The target is a DUF4325 domain-containing protein from Cyclobacteriaceae: MLIRVAHIVKETFTNQAGHDFYLHLKEVLKKGETIEVSFKDASAPSSSFLNSSFGALIEEIGLQEFLSLVKPRELTPTQAQMLKYYIQGFKSDSTKH

The starting antibody Fv, numbered sequentially along each chain, is: VH: QVQLVQSGGEVKKPGASVKVSCKASGYTSDYYLHSWVRQAPGQGLEWMGWINPFFDITNYEQKFQGRVTMTTDTSTGTAYMELRSLTSDDTAVYYCARGYDSDDDRPLYGFEEVWGQGTTVTVSS VL: DIQLTQSPDSLAVSLGERATINCKSSQSLLHSIIGKNRLAWYQQKPGQPPKLLIYWESTRASGVPDRFSGSGSGTDFTLTISSLQAEDVAVYYCQQGGKNSRTFGGGTKVDIK

Modelled complex:
Amino acid sequence: MLIRVAHIVKETFTNQAGHDFYLHLKEVLKKGETIEVSFKDASAPSSSFLNSSFGALIEEIGLQEFLSLVKPRELTPTQAQMLKYYIQGFKSDSTKH
Amino acid sequence: QVQLVQSGGEVKKPGASVKVSCKASGYTSDYYLHSWVRQAPGQGLEWMGWINPFFDITNYEQKFQGRVTMTTDTSTGTAYMELRSLTSDDTAVYYCARGYDSDDDRPLYGFEEVWGQGTTVTVSS
Amino acid sequence: DIQLTQSPDSLAVSLGERATINCKSSQSLLHSIIGKNRLAWYQQKPGQPPKLLIYWESTRASGVPDRFSGSGSGTDFTLTISSLQAEDVAVYYCQQGGKNSRTFGGGTKVDIK
């Protein structure tokens, strides 16, 4: 299933926008399908947004599940690097929890 | 339609290393986990770990930590698993496997739908 | 770590009869968002890689015959072959897809009696 960040939230900078996106992700994931997440026309996500969206989801279902379920798409090179760095940070934590 | 084709069988001495390749043919995506699973003669399946090519993240089963390295070459669609400091207990068939691309007909995740043919590694003195 | 215990280790079943294979998990496999159990079943014939039969406890993979079904209660899971065919002679494995690992059961060999 394809979803567009820019169609779900008005910006990608705040904890609230991240939480709203997280709730949307959970509703779609209840169908048991993988999700392609498009960043087309979205701002570069802040750490606050990521913590309340992808970070919250990873804490709930684990990194292995997240990487199987969520496929980021249409990233600028900068967005891809930021997201990659953010997600890699969970690898050191996930091996302990 | 994705197919996984693995490198040929190898015979190794104790203490050596082996590197098994797994090339995807047909449509592929770098967003899926590539898993490695082995099977010793007459024994069950043993998960070794996975790599996510997009995030360049690996997760290894604890018994292989420090001895295994999983890598990918996205330009060729090839995954690699290297196992070091081999012993006779490492004699097995080594499989690569992955999930299928997301589409409405195949909502699979976390499970291995596509498997390579296997690579036999024999470790003997 | 989540351990899966399969039983029996082997069984022999007459053609057309029911074969039942059990898998017990040391922990809950319930997915908190999806509300389904993270359990799969694989078939492996000699000299072949495993083939996915069942995922999410009870969902048949594409092209898998209706005689294969999965069920479960709590941490106890069952693969049923309602009418065993000659081509069903194989080893069957359960697999969990939990947070940290993808543990397999020890396998169950199914033969024709």

All structures and effects on binding are computed, not measured, and reflect how a structure prediction model judges the interface.

The first mutant, VH p.Asn52His, is expected to be a stronger binder than the starting design. Both side chains rest against target Leu67, and the imidazole ring may offer that leucine a broader surface than the amide does. The contacts alone do not explain the gain, since VH Ile57 lets go of target Leu67 and VH Tyr109 of target Ser68. This mutant becomes the baseline.

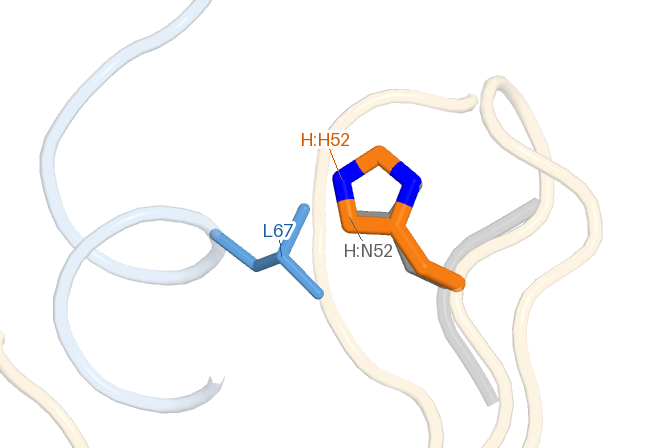
VH p.Asn52His beside target Leu67, with the old side chain in gray, the new one in orange and the target in blue. In every panel, a dashed line is a polar contact in that particular model; the discussion ignores those that don't recur across predictions.

Combining VH p.Tyr32Phe, VH p.Ile57Tyr and VL p.Ser32Lys gives a much weaker predicted binder, and the baseline stands. VH Tyr57 keeps target Ile87 and Gln88, trades Lys91 for Leu63 and Phe90, and hydrogen-bonds to the Phe90 backbone. Meanwhile, VH Phe32 loses target Lys71, VL Lys32 finds no steady partner, and two VL backbone hydrogen bonds to target Gln64 disappear. The scattered losses may outweigh the local gain, but no single substitution can be blamed.

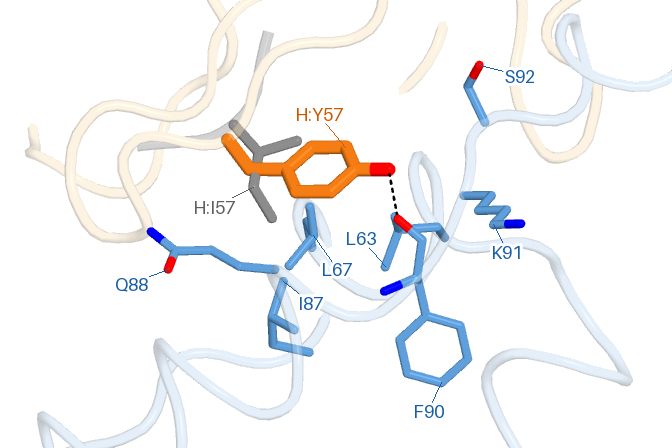
VH p.Ile57Tyr among target Leu63, Ile87, Gln88, Phe90 and Lys91.

VH p.Phe54Leu is expected to bind far more weakly and is discarded. The phenylalanine in this CDR-H2 position lies against target Leu75, Ala80 and Lys84, whereas leucine reaches only Pro72. Hydrophobic character alone appears insufficient, and the patch probably needs the reach and flat face of a ring.

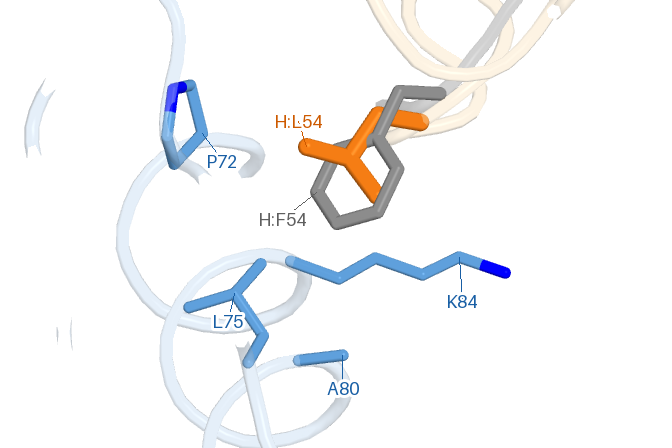
VH p.Phe54Leu with target Pro72, Leu75, Ala80 and Lys84.

With VH p.Phe55Tyr and VL p.Lys99Arg, the prediction is for a stronger binder. VH Tyr55 gives up target Pro72 but remains against Leu67, Leu83, Lys84 and Ile87. VL Arg99 hydrogen-bonds to the backbone of both target Glu59 and Glu60, where lysine reached only Glu60, although the lysine's other contacts lapse. A guanidinium group is well suited to bridging neighboring carbonyls, which may help, but the two effects cannot be separated. Both substitutions enter the baseline.

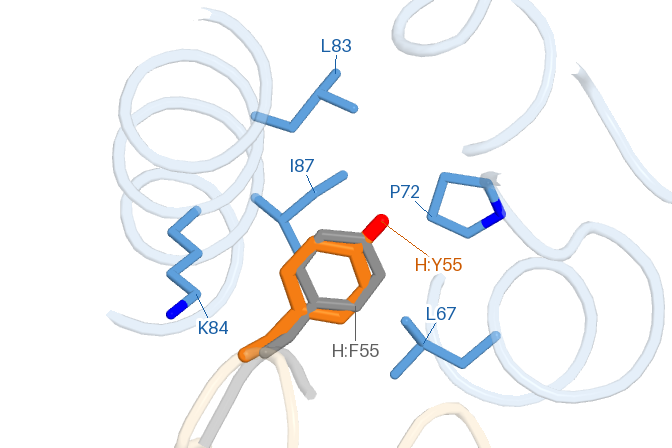
VH p.Phe55Tyr with target Leu67, Pro72, Leu83, Lys84 and Ile87.

The next mutant pairs VH p.Tyr55Phe with VL p.Arg99Tyr and is expected to be a weaker binder. Restoring phenylalanine recovers target Pro72, but VL Tyr99 merely leans on target Gly62, and the hydrogen bonds to Glu59 and Glu60 are gone. This is consistent with a preference for a basic donor at VL 99, though the reversion may contribute too. Neither is kept.

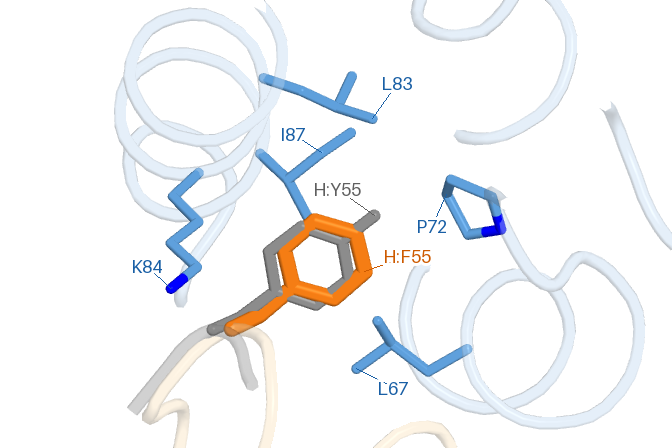
VH p.Tyr55Phe with target Leu67, Pro72, Leu83, Lys84 and Ile87.

VH p.Tyr31Phe together with VL p.Ser101Gly leaves predicted binding about the same, so the baseline is retained. VH Phe31 still meets target Pro72, though its backbone hydrogen bond to Lys71 is lost. VL Gly101 preserves the hydrogen bond to target Gln64, which comes from the main chain and needs no serine hydroxyl.

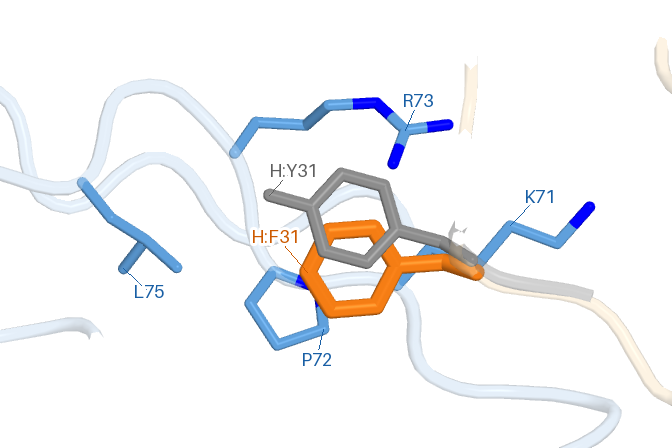
VH p.Tyr31Phe near target Lys71, Pro72, Arg73 and Leu75.

A mutant carrying VL p.Ile34Leu and VL p.Ser101Thr is expected to be a comparable binder and is not adopted. VL Leu34 adds target Leu29 to the isoleucine's contacts with Gly32 and Leu69, while VL Thr101 maintains the backbone bond to target Gln64. Such conservative exchanges seem to be tolerated without reward.

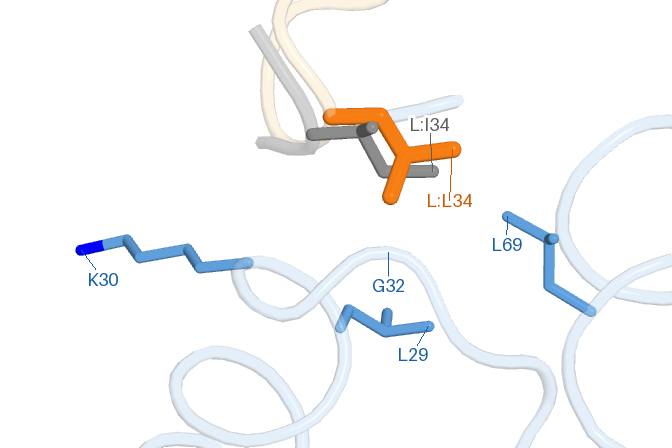
VL p.Ile34Leu near target Leu29, Lys30, Gly32 and Leu69.

VH p.Asp105Gly makes no appreciable difference to predicted binding and is left out. Neither residue at this CDR-H3 position holds a steady contact with the target, so removing the charge plausibly has little to act on.

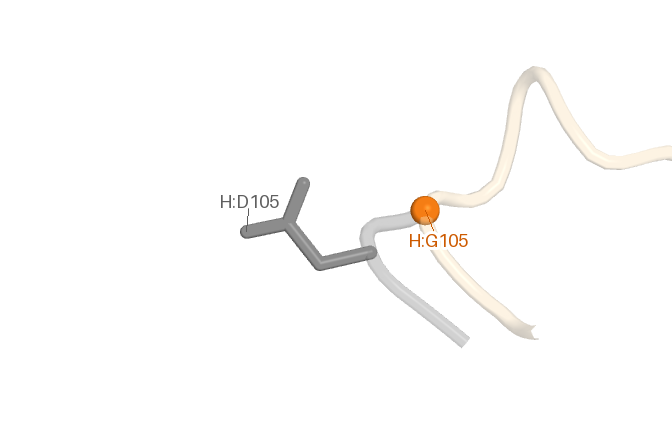
VH p.Asp105Gly, with no target residue close enough to be drawn.

For VL p.Gly97Lys with VL p.Ser101Leu, the expectation is an equivalent binder, and the baseline stays. The glycine only grazed target Gln64 and Glu65, whereas the lysine forms a salt bridge with Glu65. VL Arg38 already pairs with that glutamate in the starting design, so a second cation may add little. VL Leu101 keeps the backbone bond to target Gln64.

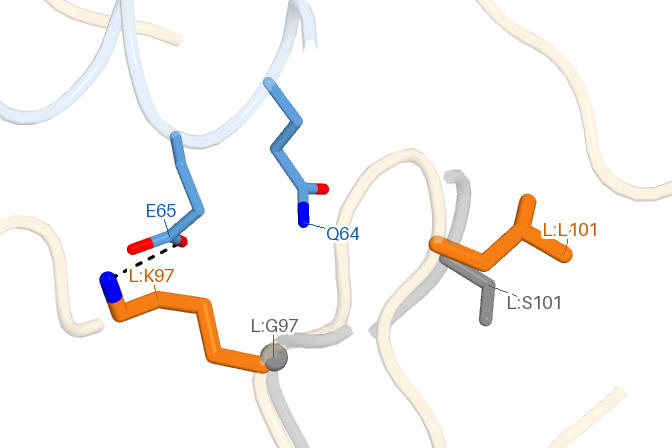
VL p.Gly97Lys and VL p.Ser101Leu with target Gln64 and Glu65.

The triple mutant VH p.Tyr31Gln, VH p.Pro107Leu and VH p.Tyr109Arg is expected to be a stronger binder. VH Gln31 retains the backbone bond to target Lys71 and the contact with Pro72, and now also lies against Lys71. VH Leu107 only brushes target Thr34, as proline did, and neither residue at VH 109 has a steady partner. Farther away, VL Arg99 gains contact with target Gly62 and a main-chain hydrogen bond with Gln64. The benefit could be partly indirect and cannot be assigned to one substitution. All three join the baseline.

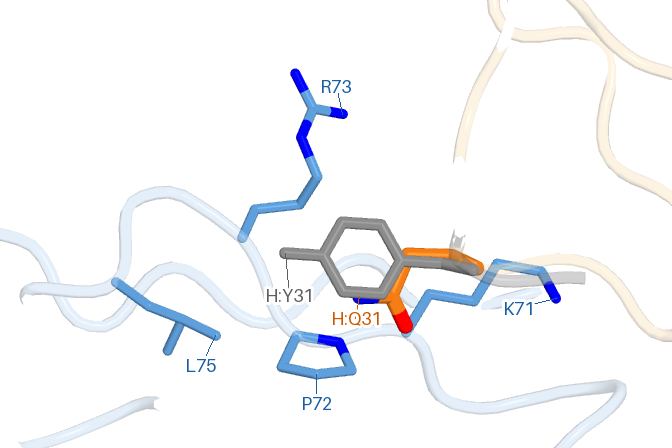
VH p.Tyr31Gln near target Lys71, Pro72, Arg73 and Leu75.

A weaker binder is predicted when VH p.Tyr55Met accompanies VL p.Ile34Val, and both are dropped. Methionine touches everything the tyrosine did, plus target Pro72, but VH Phe54 loses target Ala80 and VH Thr58 loses its backbone bond to target Lys91. A flexible chain may brace CDR-H2 less well than a ring. The shorter VL Val34, which keeps only a glancing contact with target Leu29, could share responsibility.

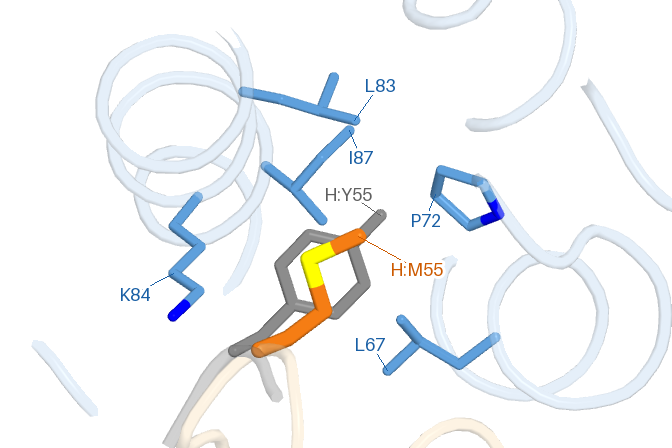
VH p.Tyr55Met with target Leu67, Pro72, Leu83, Lys84 and Ile87.

VH p.Phe54Gly is expected to be a much weaker binder and is rejected. Without a side chain, the position abandons target Leu75 and Ala80 and scarcely reaches Lys84. Glycine and leucine have each been tested here alone, and both results point to the phenyl ring as an anchor.

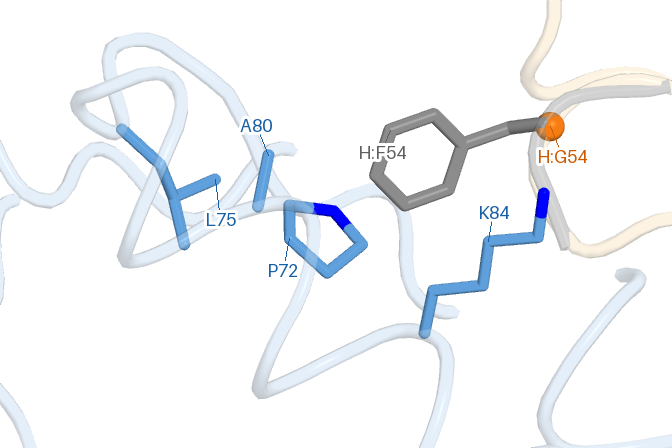
VH p.Phe54Gly with target Pro72, Leu75, Ala80 and Lys84.

Introducing VH p.Tyr32Ile and VH p.Gly110Asp weakens predicted binding, leaving the baseline in place. Isoleucine makes only a faint contact with target Lys71, against which tyrosine packed. The aspartate presses on target Ser68, which glycine just skimmed, and brings its negative charge close to target Glu65. Repulsion, crowding or the change at VH 32 could each contribute.

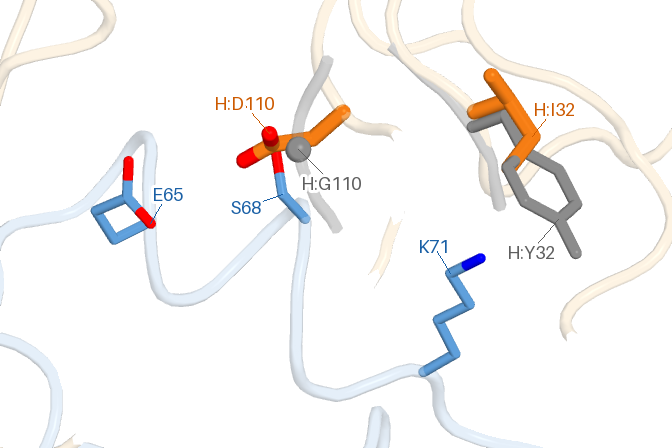
VH p.Gly110Asp and VH p.Tyr32Ile with target Glu65, Ser68 and Lys71.

The mutant with VH p.Tyr55Gly and VL p.Ile33Trp is expected to bind much more weakly and is set aside. Glycine forfeits the packing against target Leu67, Leu83, Lys84 and Ile87. Tryptophan keeps the isoleucine's partners, target Lys26, Leu29, Lys30, Glu60 and Ile61, and adds Leu57. The antibody shifts on the target, however, and VH Gln31 and VH Tyr32 lose their hold on target Lys71 and Pro72. Either emptying one site or overfilling the other might cause this movement.

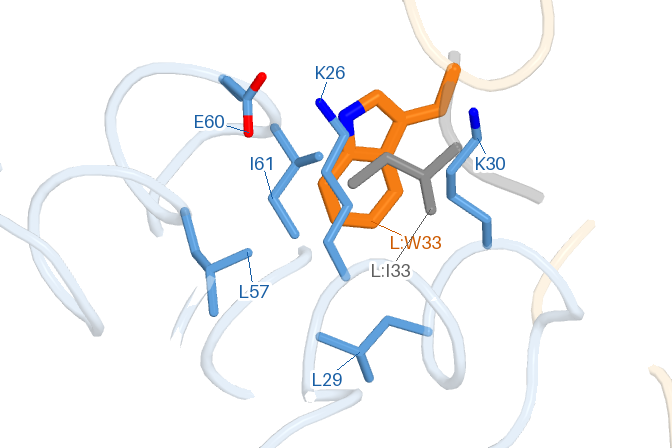
VL p.Ile33Trp among target Lys26, Leu29, Lys30, Leu57, Glu60 and Ile61.

On its own, VH p.Tyr32Leu is expected to bind about as well as the baseline, which remains unchanged. Leucine, like isoleucine, hardly reaches target Lys71. Close packing there therefore seems dispensable, which casts suspicion on the accompanying substitutions in the earlier mutants at VH 32.

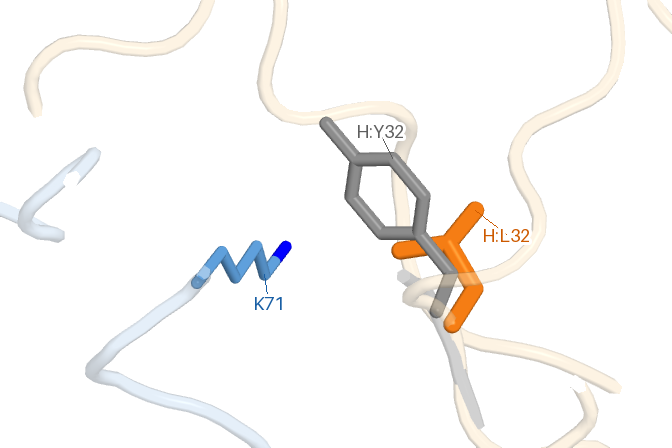
VH p.Tyr32Leu beside target Lys71.

VL p.Ile33Arg plus VL p.Arg38Tyr yields a far weaker predicted binder and is not carried forward. VL Arg33 forms a salt bridge with target Glu60, but sits near the like charge of Lys26 and loses Leu29, Lys30 and Ile61. VL Tyr38 still touches target Glu65 but cannot form the arginine's salt bridge. The new ion pair apparently fails to repay these combined losses.

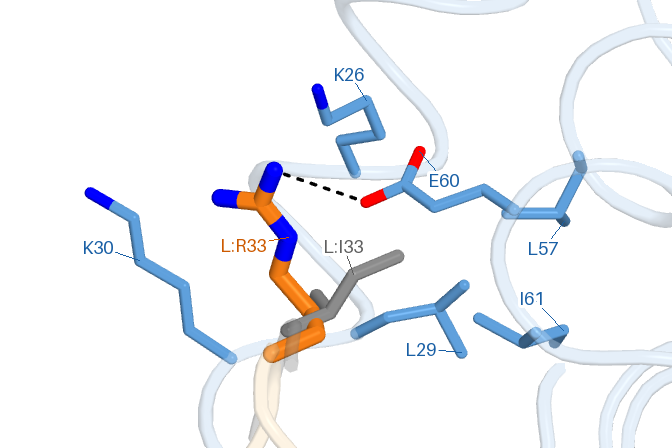
VL p.Ile33Arg among target Lys26, Leu29, Lys30, Leu57, Glu60 and Ile61.

VH p.Leu108Phe is expected to be neither a stronger nor a weaker binder, and leucine stays. A backbone hydrogen bond to target Thr34 gives way to ring packing against Thr34, Ser68 and Leu69, in what looks like an even trade.

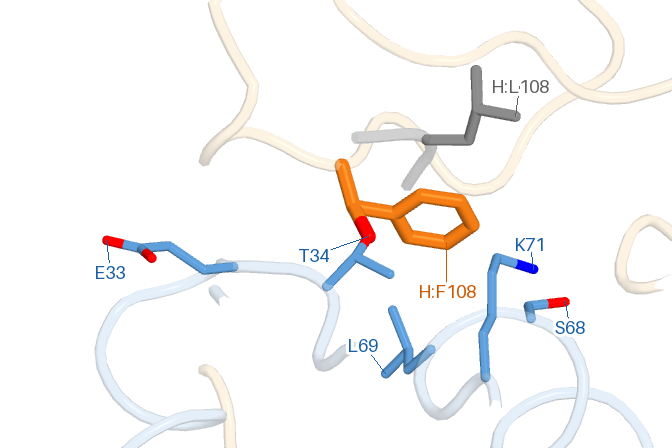
VH p.Leu108Phe near target Thr34, Ser68 and Leu69.

Pairing VH p.Tyr32Ile with VH p.Gly110Tyr gives a weaker expected binder, so the baseline holds. Isoleucine again makes little contact with target Lys71. VH Tyr110 hydrogen-bonds to target Glu65 and lies against Ser68 and Leu69, while VL His31 loses its contact with Glu65. Charge repulsion cannot explain both the aspartate and tyrosine results. VH 110 may need to stay small, or the β-branched isoleucine common to both mutants may be at fault.

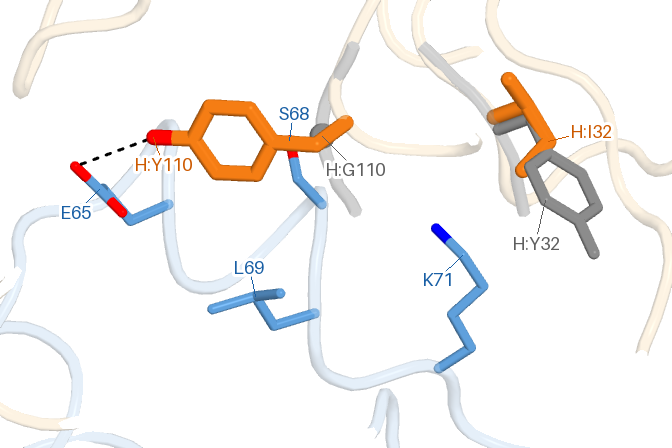
VH p.Gly110Tyr and VH p.Tyr32Ile with target Glu65, Ser68, Leu69 and Lys71.

The best design overall carries VH p.Tyr31Gln, p.Asn52His, p.Phe55Tyr, p.Pro107Leu and p.Tyr109Arg, together with VL p.Lys99Arg. Its interface is modelled with confidence, and it is expected to be a much stronger binder than the starting design.

Its sequence is: VH: QVQLVQSGGEVKKPGASVKVSCKASGYTSDQYLHSWVRQAPGQGLEWMGWIHPFYDITNYEQKFQGRVTMTTDTSTGTAYMELRSLTSDDTAVYYCARGYDSDDDRLLRGFEEVWGQGTTVTVSS VL: DIQLTQSPDSLAVSLGERATINCKSSQSLLHSIIGKNRLAWYQQKPGQPPKLLIYWESTRASGVPDRFSGSGSGTDFTLTISSLQAEDVAVYYCQQGGRNSRTFGGGTKVDIK

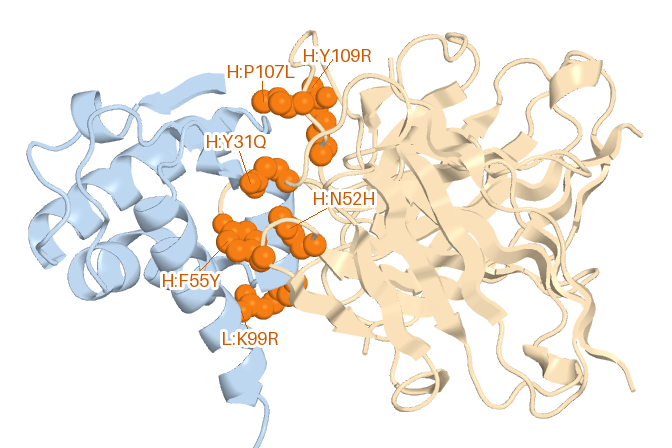
The final complex, with the target in pale blue, the binder in pale orange and the side chains that differ from the start as orange spheres.

The predictions favor a binder that covers the target's nonpolar surface with rings from CDR-H2. The clearest preferences are phenylalanine at VH 54, against target Leu75, Ala80 and Lys84, and histidine over asparagine at VH 52, against target Leu67. Evidence from combined substitutions also supports an aromatic residue at VH 55, against target Leu67, Leu83 and Ile87, and a medium-sized aliphatic residue at VL 33, against target Leu29 and Ile61.

On the polar side, the favored design places VL Arg38 opposite target Glu65 and VL Arg99 at the backbone of target Glu59 and Glu60, while the CDR-L3 main chain holds target Gln64. VL 101 and VH 105 appear permissive. The predictions argue against shrinking VH 54 and, less firmly, against removing the ring at VH 55, placing bulk or charge at VL 33, or enlarging VH Gly110. Added contacts bring no dependable gain, particularly when established ones are lost along the way.